# Editing a minibinder against an Acidobacteriota phosphatase domain

The surface this binder covers is mostly loops, bordered by short stretches of helix, with aromatic and aliphatic side chains scattered among acidic ones. It belongs to a tyrosine-specific protein phosphatase domain-containing protein from an Acidobacteriota bacterium. The binder is a 66-residue minibinder with three helices.

Target: MLFDYDEIIPGRLCVGTFVRPEDVRHLEDIGTTCIVSLQTDDDLAAYGVSLGDVLRACRGAGIEHRRVSTPDFDRAALAVKLPLCVAEVEAAIAPKSARVYLHCTAGINRSPTTAAAFLIRSRGYTAQEAYVYVVSRRDCEPYLEILERYEKILKGIL

Starting binder: RPMTAEEYAREIKRIQDEARENPRAFPSPEVHEFIRRLLRLYREAQRAEGLTLAEQLELVRRIFGS

In silico complex, binder last:
Amino acid sequence: MLFDYDEIIPGRLCVGTFVRPEDVRHLEDIGTTCIVSLQTDDDLAAYGVSLGDVLRACRGAGIEHRRVSTPDFDRAALAVKLPLCVAEVEAAIAPKSARVYLHCTAGINRSPTTAAAFLIRSRGYTAQEAYVYVVSRRDCEPYLEILERYEKILKGIL
Amino acid sequence: RPMTAEEYAREIKRIQDEARENPRAFPSPEVHEFIRRLLRLYREAQRAEGLTLAEQLELVRRIFGS
């Protein structure tokens, strides 16, 4: 799988594929200050990625690494963890100079959903607006039904 | 005959559901590469069919939101 990503918030937030140790240099070169990973240990093992090697590369590049494990292809599990995932993005992006690389494995479902959820909570988007915006920036498929439920929860409707 | 956007969406959904239910039969690297390919074709089909935003969202809710 090729390393690729797209800016969701220009200069501030990218969404993309998983990170290998050799990819950390590129993330440093584009100014990344924090990686937020949604990968489980199983996700890492499936692609032969050493988390220890990624963390060592991040330390050498001055890049903070945060992880919230969310199981792949499990909509219900992501829905449960989504508030924590958003909180980690909020913490990572809070400094004015921060540039966050948010990823899962393929950058198709989990990290695009989290990026859209961040837009709902922190940038005033409706679930539909956040979904449309994220898919306009990247070939991905955020879980729209999870975003719609998340918005209702935030509004106190559920 | 090119598949429609709806046919691609159903295929993606089917593969995702199978990968969740049977992870040993659907190893993640092969599944991810296939879904990325299908997702690209899905988006091309949406454009070729001229789907409006409302039609795209209706399709997403109907196919992926089950």
């Amino acid at each position: 799988m090729l390393f690729d990503y797209d800016e969701i918030i220009p200069g501030r937030l990218c969404v993309g594929t998983f990170v290998r140790p050799e990819d950390v240099r590129h993330l440093e070169d584009i100014g990344t200050t924090c990686i937020v990973s949604l990968q489980t240990d199983d996700d890492l093992a499936a692609y032969g990625v050493s988390l220890g090697d990624v963390l060592r590369a991040c330390r050498g590049a001055g890049i903070e690494h945060r992880r919230v494990s969310t199981p792949d292809f499990d909509r219900a599990a992501l829905a449960v963890k989504l508030p924590l995932c958003v909180a980690e993005v909020e913490a990572a992006i809070a400094p004015k100079s921060a540039r966050v690389y948010l990823h899962c494995t393929a950058g198709i479902n989990r990290s695009p959903t989290t990026a859209a959820a961040f837009l709902i909570r922190s940038r005033g988007y409706t679930a539909q607006e956040a979904y449309v915006y994220v898919v306009s920036r990247r070939d991905c498929e955020p879980y729209l039904e999870i975003l719609e439920r998340y918005e209702k929860i935030l509004k106190g409707i559920l | 005959r090119p598949m429609t956007a709806e046919e691609y969406a159903r295929e993606i959904k089917r593969i995702q559901d199978e990968a969740r239910e049977n992870p040993r039969a659907f190893p993640s690297p092969e599944v991810h590469e296939f879904i990325r390919r299908l997702l690209r074709l899905y988006r091309e089909a949406q454009r070729a069919e001229g789907l409006t935003l409302a039609e795209q969202l209706e399709l997403v809710r109907r196919i992926f939101g089950s």

Every structure and binding effect here is computed rather than measured, and may be mistaken. Each candidate is built from and compared with the parent, the best design so far. Edited residues belong to the binder, and the residues they touch belong to the target.

## Histidine 32 to tyrosine

His32, in the second helix, lies against Met1, Tyr47, Thr105 and Ala106, and hydrogen bonds to Tyr47 and Asp72. With tyrosine here, we'd expect stronger binding than the parent's.

The new ring gives up the Tyr47 hydrogen bond, keeps the other contacts and adds Phe73. It probably fills the site more completely while still offering Asp72 a polar partner. This candidate becomes the parent.

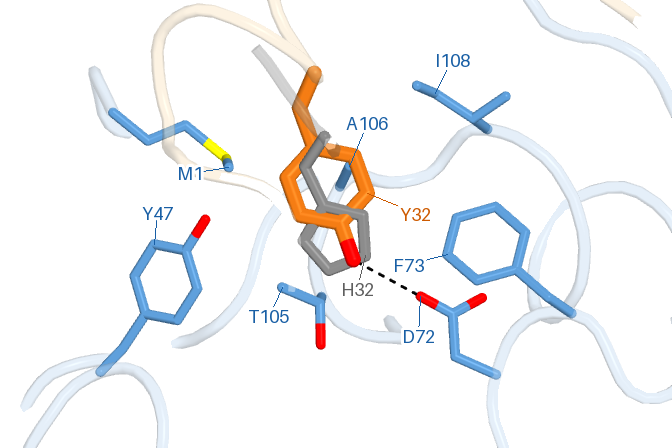
Histidine 32 to tyrosine near Tyr47, Asp72 and Phe73, with the old side chain gray, the new one orange and target residues blue. Only one of the repeated predictions is pictured each time, with dashes for its possible hydrogen bonds; the text counts only contacts that most of the models share.

## Arginine 20 to glutamate

Arg20, in the first helix, rests against Phe73. The glutamate candidate is predicted to bind about equally well. It touches the same ring, suggesting that charge matters little here. The parent stays.

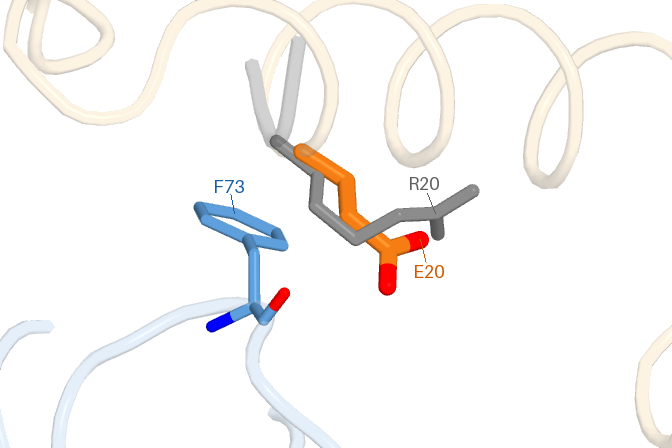
Arginine 20 to glutamate beside the target's Phe73.

## Glutamine 16 to isoleucine, arginine 40 to histidine, arginine 43 to methionine, phenylalanine 64 to asparagine

Gln16 touches Phe73 and hydrogen bonds to Asn109, while Arg40 meets Asp139. Arg43 contacts Val135, hydrogen bonds to Tyr131 and the Cys140 backbone, and forms a salt bridge with Glu141. Phe64 lies against Glu141, its backbone bonded to Arg75.

Together, these edits are predicted to loosen binding greatly, and no reliable bound arrangement emerges. Methionine cannot reproduce the polar bonds of Arg43, but any of the four edits could contribute.

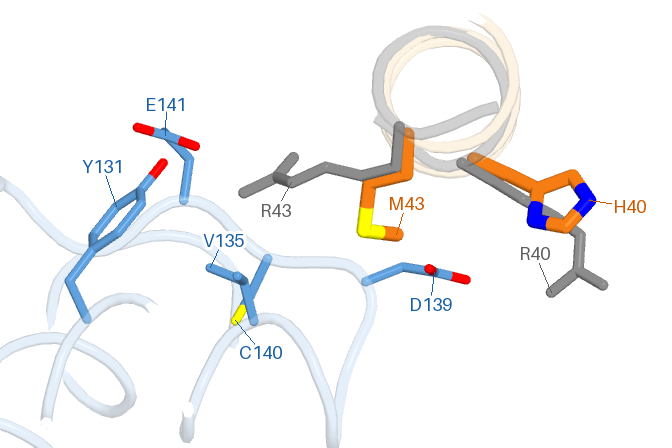
Arginine 43 to methionine and arginine 40 to histidine, overlaid on the parent's pose near Tyr131, Asp139 and Glu141.

## Glutamine 16 to arginine

Here the first-helix partner of Phe73 and Asn109 changes alone. The binder's modelled hold is essentially unchanged.

Arginine keeps the Phe73 contact, loses the Asn109 bond and sits near the like-charged Arg75. That bond appears dispensable, but the parent is retained.

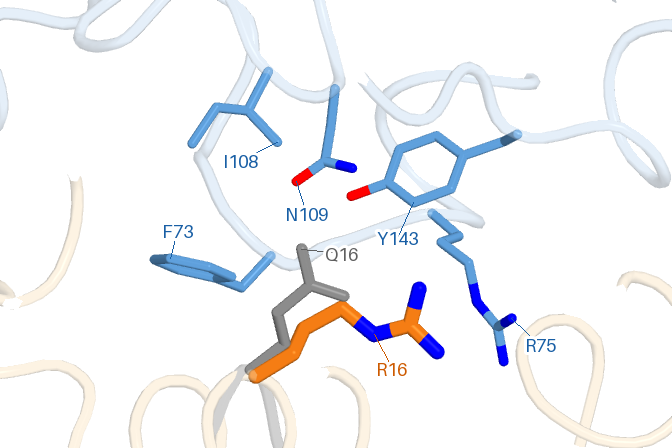
Glutamine 16 to arginine near the target's Phe73, Arg75 and Asn109.

## Phenylalanine 26 to lysine, proline 29 to tyrosine, leucine 39 to tyrosine, glycine 65 to glutamate

Phe26, in a loop, covers Asp42, Asp43 and Ala46. Pro29 touches Met1 and Tyr47, Leu39 meets Cys140 and Glu141, and Gly65 grazes Arg75 and Glu145. We'd expect this candidate to bind far more weakly than the parent.

It finds no dependable placement on the target. Crowding by the tyrosines or repulsion between the new glutamate and the target's Glu145 is plausible, though neither is tested alone.

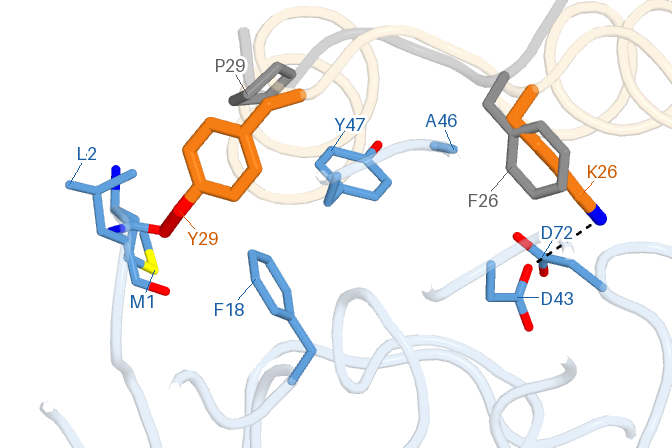
Proline 29 to tyrosine and phenylalanine 26 to lysine near the target's Met1, Ala46 and Tyr47.

## Phenylalanine 26 to histidine, proline 27 to leucine, isoleucine 35 to tryptophan, arginine 43 to phenylalanine

Beside Phe26, Pro27 touches Phe73 and bonds to Tyr47 through its backbone. Ile35 rests on Ile108, and Arg43 links Tyr131, Cys140 and Glu141. This candidate is expected to bind much worse.

Leu27 keeps proline's contacts and Trp35 adds Phe73 and Asn109, but His26 has no lasting partner. Phe43 lies against the target without any of arginine's polar bonds. Those losses may outweigh the added packing.

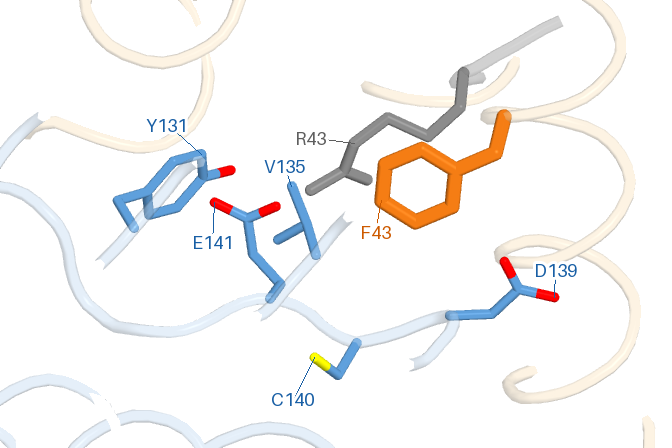
Arginine 43 to phenylalanine near the target's Val135, Asp139 and Cys140.

## Phenylalanine 26 to proline, proline 29 to leucine, valine 60 to threonine, glycine 65 to serine

Phe26 and Pro29 cover the patch around Ala46 and Tyr47. In the third helix, Val60 touches Tyr131 and Leu144, and Gly65 only brushes the target. Built into the parent, these edits tighten predicted binding.

Leu29 reaches Phe18 as well as Met1 and Tyr47, and Ser65 hydrogen bonds to Glu145. Pro26 retains only Ala46, and Thr60 only Leu144. The binder's Tyr32 also gains a bond to Tyr47. Extra nonpolar contact and new hydrogen bonds could explain the gain, though no single edit can take credit. All four carry forward in the new parent.

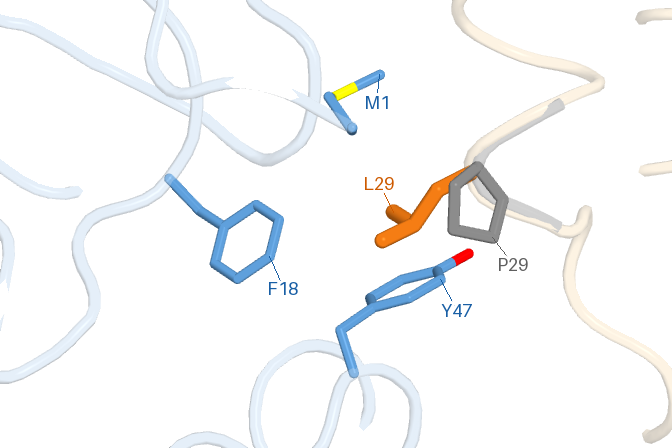
Proline 29 to leucine among the target's Met1, Phe18 and Tyr47.

## Arginine 43 to aspartate

Arg43 reaches from the second helix to Tyr131, Val135, Cys140 and Glu141. With aspartate, the computed hold is far weaker, and the binder has no convincing docked position.

Aspartate is probably too short for arginine's hydrogen bonds, and it would face Glu141 with a like charge. The methionine and phenylalanine candidates also lacked this positive side chain.

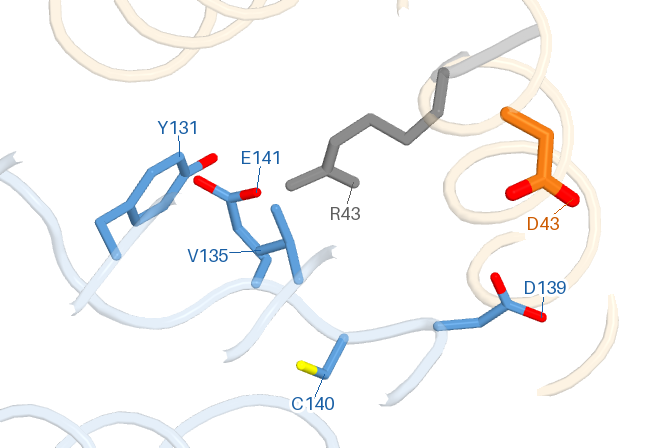
Arginine 43 to aspartate, overlaid on the parent's pose near Tyr131, Cys140 and Glu141.

## Isoleucine 35 to threonine

Ile35, in the second helix, touches only Ile108. For threonine, we'd expect binding on par with the parent's. The smaller branched side chain still reaches Ile108, which seems sufficient. The parent stays.

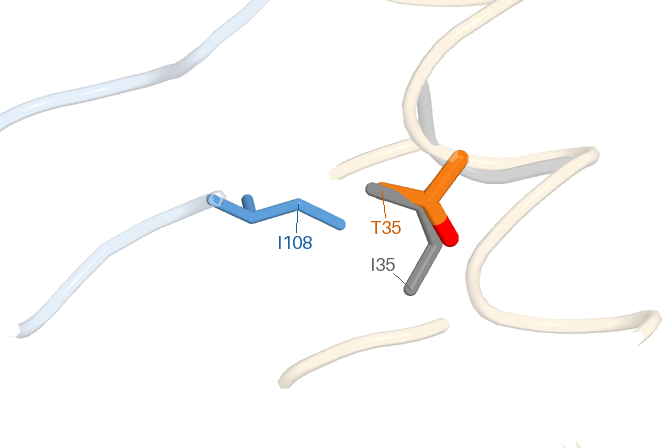
Isoleucine 35 to threonine beside the target's Ile108.

## Tyrosine 32 to lysine, glutamate 33 to serine, isoleucine 35 to methionine, leucine 57 to alanine

Tyr32 now spans Met1, Tyr47, Asp72, Phe73, Thr105, Ala106 and Ile108. Glu33 bonds to the Met1 backbone, Ile35 meets Ile108, and Leu57 lies across Gln128, Tyr131 and Leu144. This candidate is predicted to bind far worse.

Lys32 forms a salt bridge with Asp72 but otherwise touches only Ala106. Ser33 has no consistent contact, and Met35 and Ala57 merely skim the surface. One new ion pair apparently cannot replace so much packing.

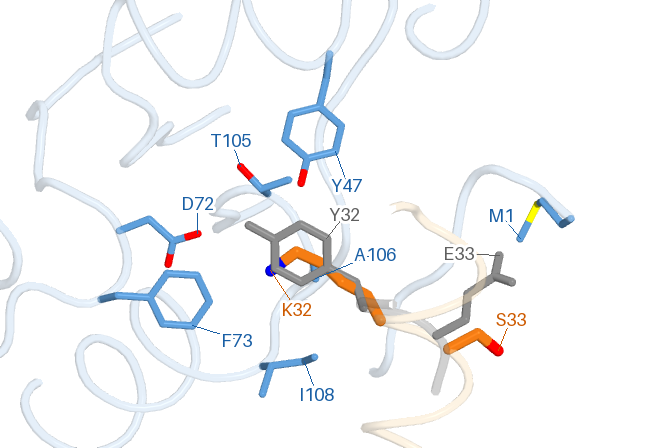
Tyrosine 32 to lysine and glutamate 33 to serine near the target's Met1, Asp72 and Ala106.

## Alanine 19 to asparagine, proline 27 to valine, tyrosine 32 to leucine, arginine 36 to methionine

Ala19 and Pro27 both touch Phe73, as does Tyr32. Arg36 forms salt bridges with Asp4 and Asp6, bonds to the Asp139 backbone and lies against Ile108, close to the like-charged Arg138. The four edits sharply loosen predicted binding.

Asn19 and Val27 preserve their predecessors' contacts. Leu32 keeps only Met1 and Tyr47, while Met36 touches Asp4, Thr17 and Ile108 without polar bonds. Positions 32 and 36 are therefore the likelier causes.

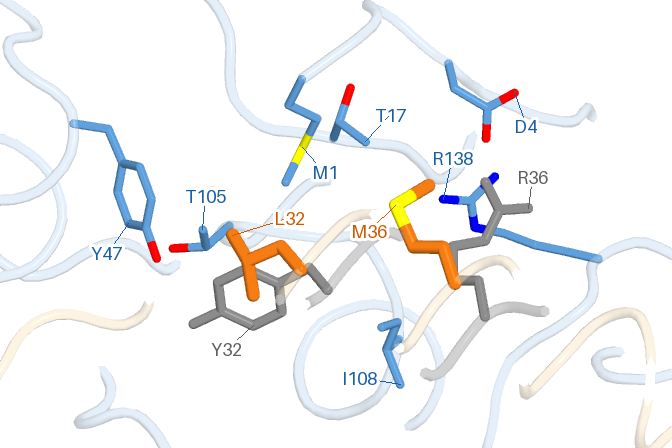
Arginine 36 to methionine and tyrosine 32 to leucine near the target's Asp4, Tyr47 and Ile108.

## Leucine 57 to lysine

Leu57, in the third helix, contacts Gln128, Tyr131 and Leu144. With lysine, the binder's predicted grip is weaker.

Lysine hydrogen bonds to Gln128 and still meets Leu144, but loses Tyr131. This partly nonpolar patch seems to suit leucine better than a charged chain.

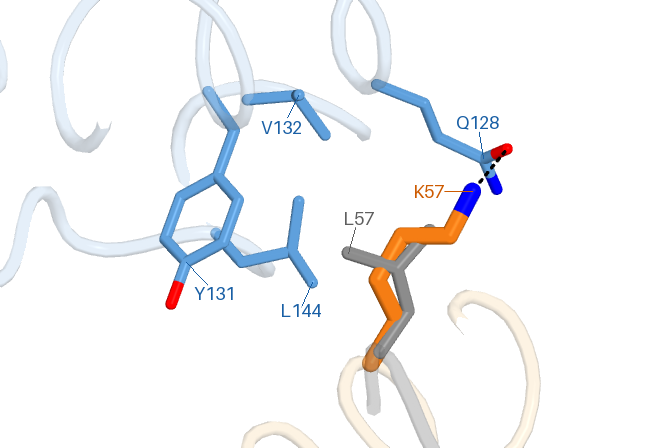
Leucine 57 to lysine near the target's Gln128, Tyr131 and Leu144.

## Arginine 20 to leucine, arginine 40 to lysine, phenylalanine 64 to valine, serine 65 to arginine

Arg20 touches Phe73, and Arg40 touches Asp139. Phe64 engages Glu141 and Arg75, and Ser65 bonds to Glu145. We'd expect weaker binding from this candidate.

Leu20 and Lys40 keep their partners. Val64 hardly reaches Glu141, and Arg65 loses Glu145, although its backbone bonds to Arg75. The cost may lie at this end of the third helix.

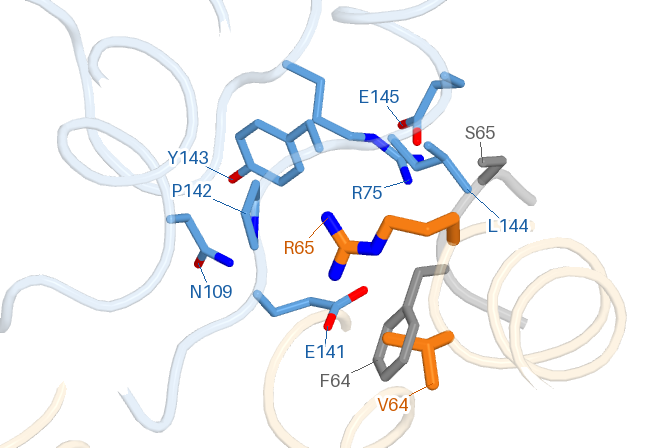
Phenylalanine 64 to valine and serine 65 to arginine near the target's Arg75, Glu141 and Glu145.

## Tyrosine 32 to threonine

Tyr32 sits among the loops and hydrogen bonds to Tyr47 and Asp72. The threonine candidate is predicted to bind less well than the parent.

Only the Ala106 contact survives. Threonine has a hydroxyl too, but apparently lacks the bulk to fill the site and the reach to make those bonds.

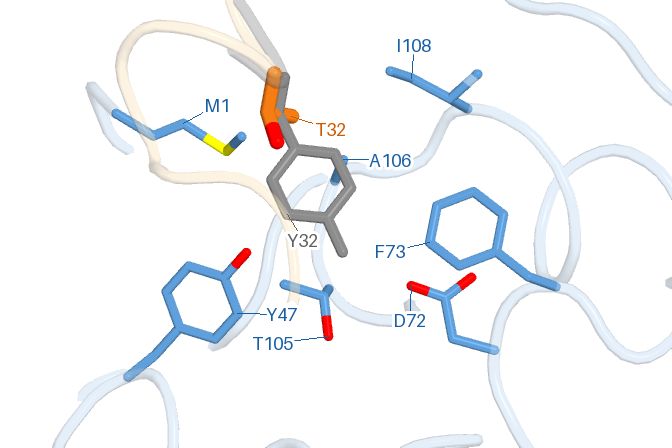
Tyrosine 32 to threonine near the target's Tyr47, Asp72 and Ala106.

## Arginine 61 to leucine

Arg61, in the third helix, touches Leu144 and forms a salt bridge with Glu148. Swapping in leucine preserves predicted binding.

Leucine lies against Leu144, Glu145 and Glu148, so packing may make up for the lost salt bridge. The parent stays.

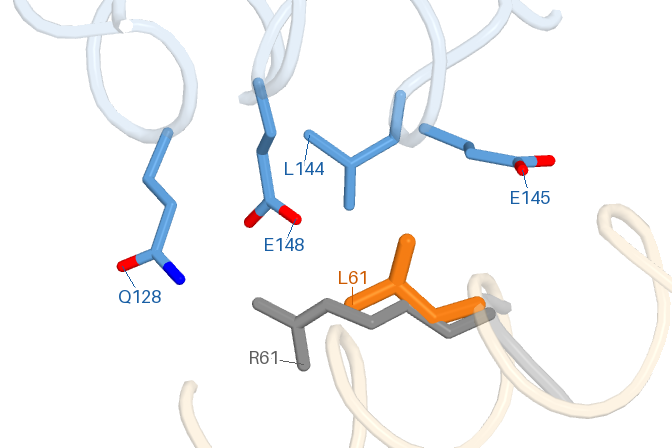
Arginine 61 to leucine near the target's Leu144, Glu145 and Glu148.

## Arginine 36 to aspartate

Arg36 extends from the second helix to Asp4, Asp6 and the Asp139 backbone. With aspartate, the modelled hold is much weaker, and no trustworthy complex forms.

A short negative side chain would forfeit the salt bridges and likely repel these acids. The methionine candidate lost the same bridges.

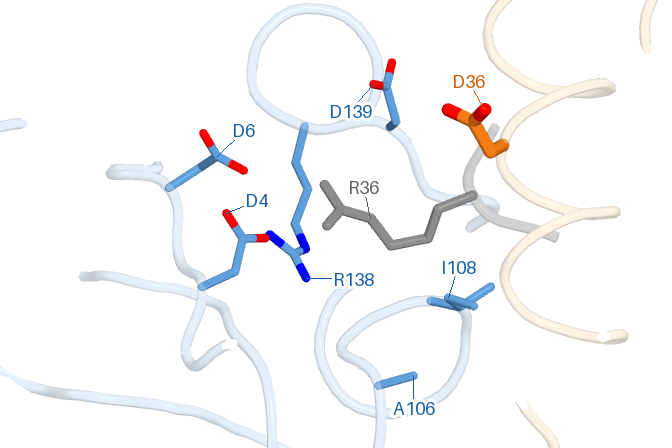
Arginine 36 to aspartate, overlaid on the parent's pose near Asp4, Asp6 and Asp139.

## Arginine 20 to histidine

Arg20 still touches only Phe73. With histidine, we'd expect binding to match the parent's.

Histidine adds a bond to the Phe73 backbone and contact with Asp74, but these bring no clear gain. As with glutamate, the position appears tolerant, and the parent stays.

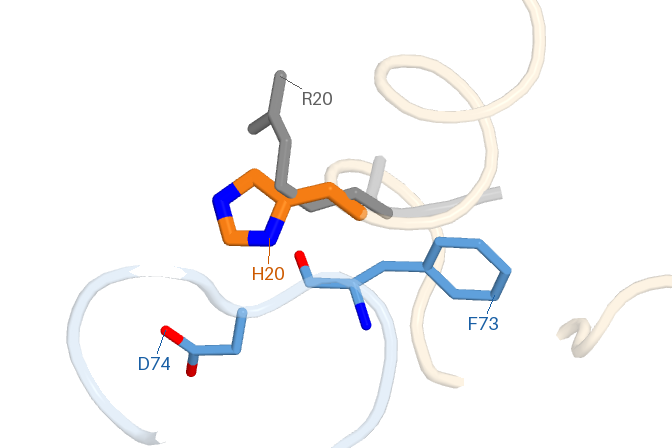
Arginine 20 to histidine beside the target's Phe73 and Asp74.

## What this target wants from a binder

The best design carries histidine 32 to tyrosine, phenylalanine 26 to proline, proline 29 to leucine, valine 60 to threonine and glycine 65 to serine. It is predicted to bind far better than the starting binder, with a confidently modelled interface.

Final binder: RPMTAEEYAREIKRIQDEARENPRAPPSLEVYEFIRRLLRLYREAQRAEGLTLAEQLELTRRIFSS

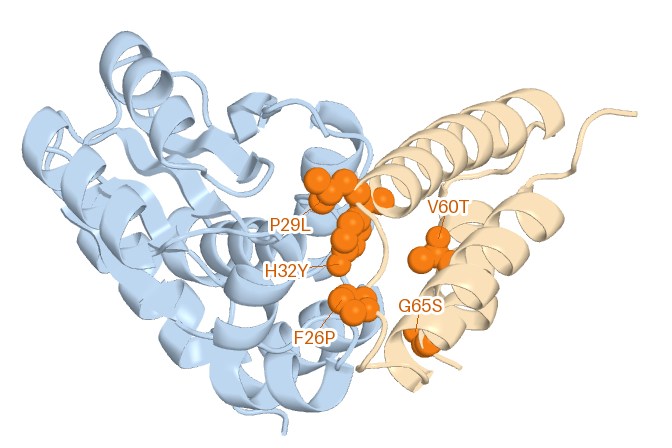
The whole final complex, with the target pale blue, the binder pale orange and side chains that differ from the start as orange spheres.

The predictions favor an interface carried by the binder's second helix. Position 32 suits a large aromatic side chain that can hydrogen bond to the target's Asp72. Positions 36 and 43 suit arginine, the first facing Asp4 and Asp6 and the second facing Glu141, Tyr131 and Cys140.

In the third helix, they favor leucine at 57, against the target's Tyr131 and Leu144. The binder's Pro26, Leu29, Thr60 and Ser65 are supported only as a group, and the case for Phe64 also rests on combined edits. Positions 16, 20, 35 and 61 tolerate the single edits tried.

The predictions argue against aspartate at 36 or 43, a small residue such as threonine at 32, and lysine at 57.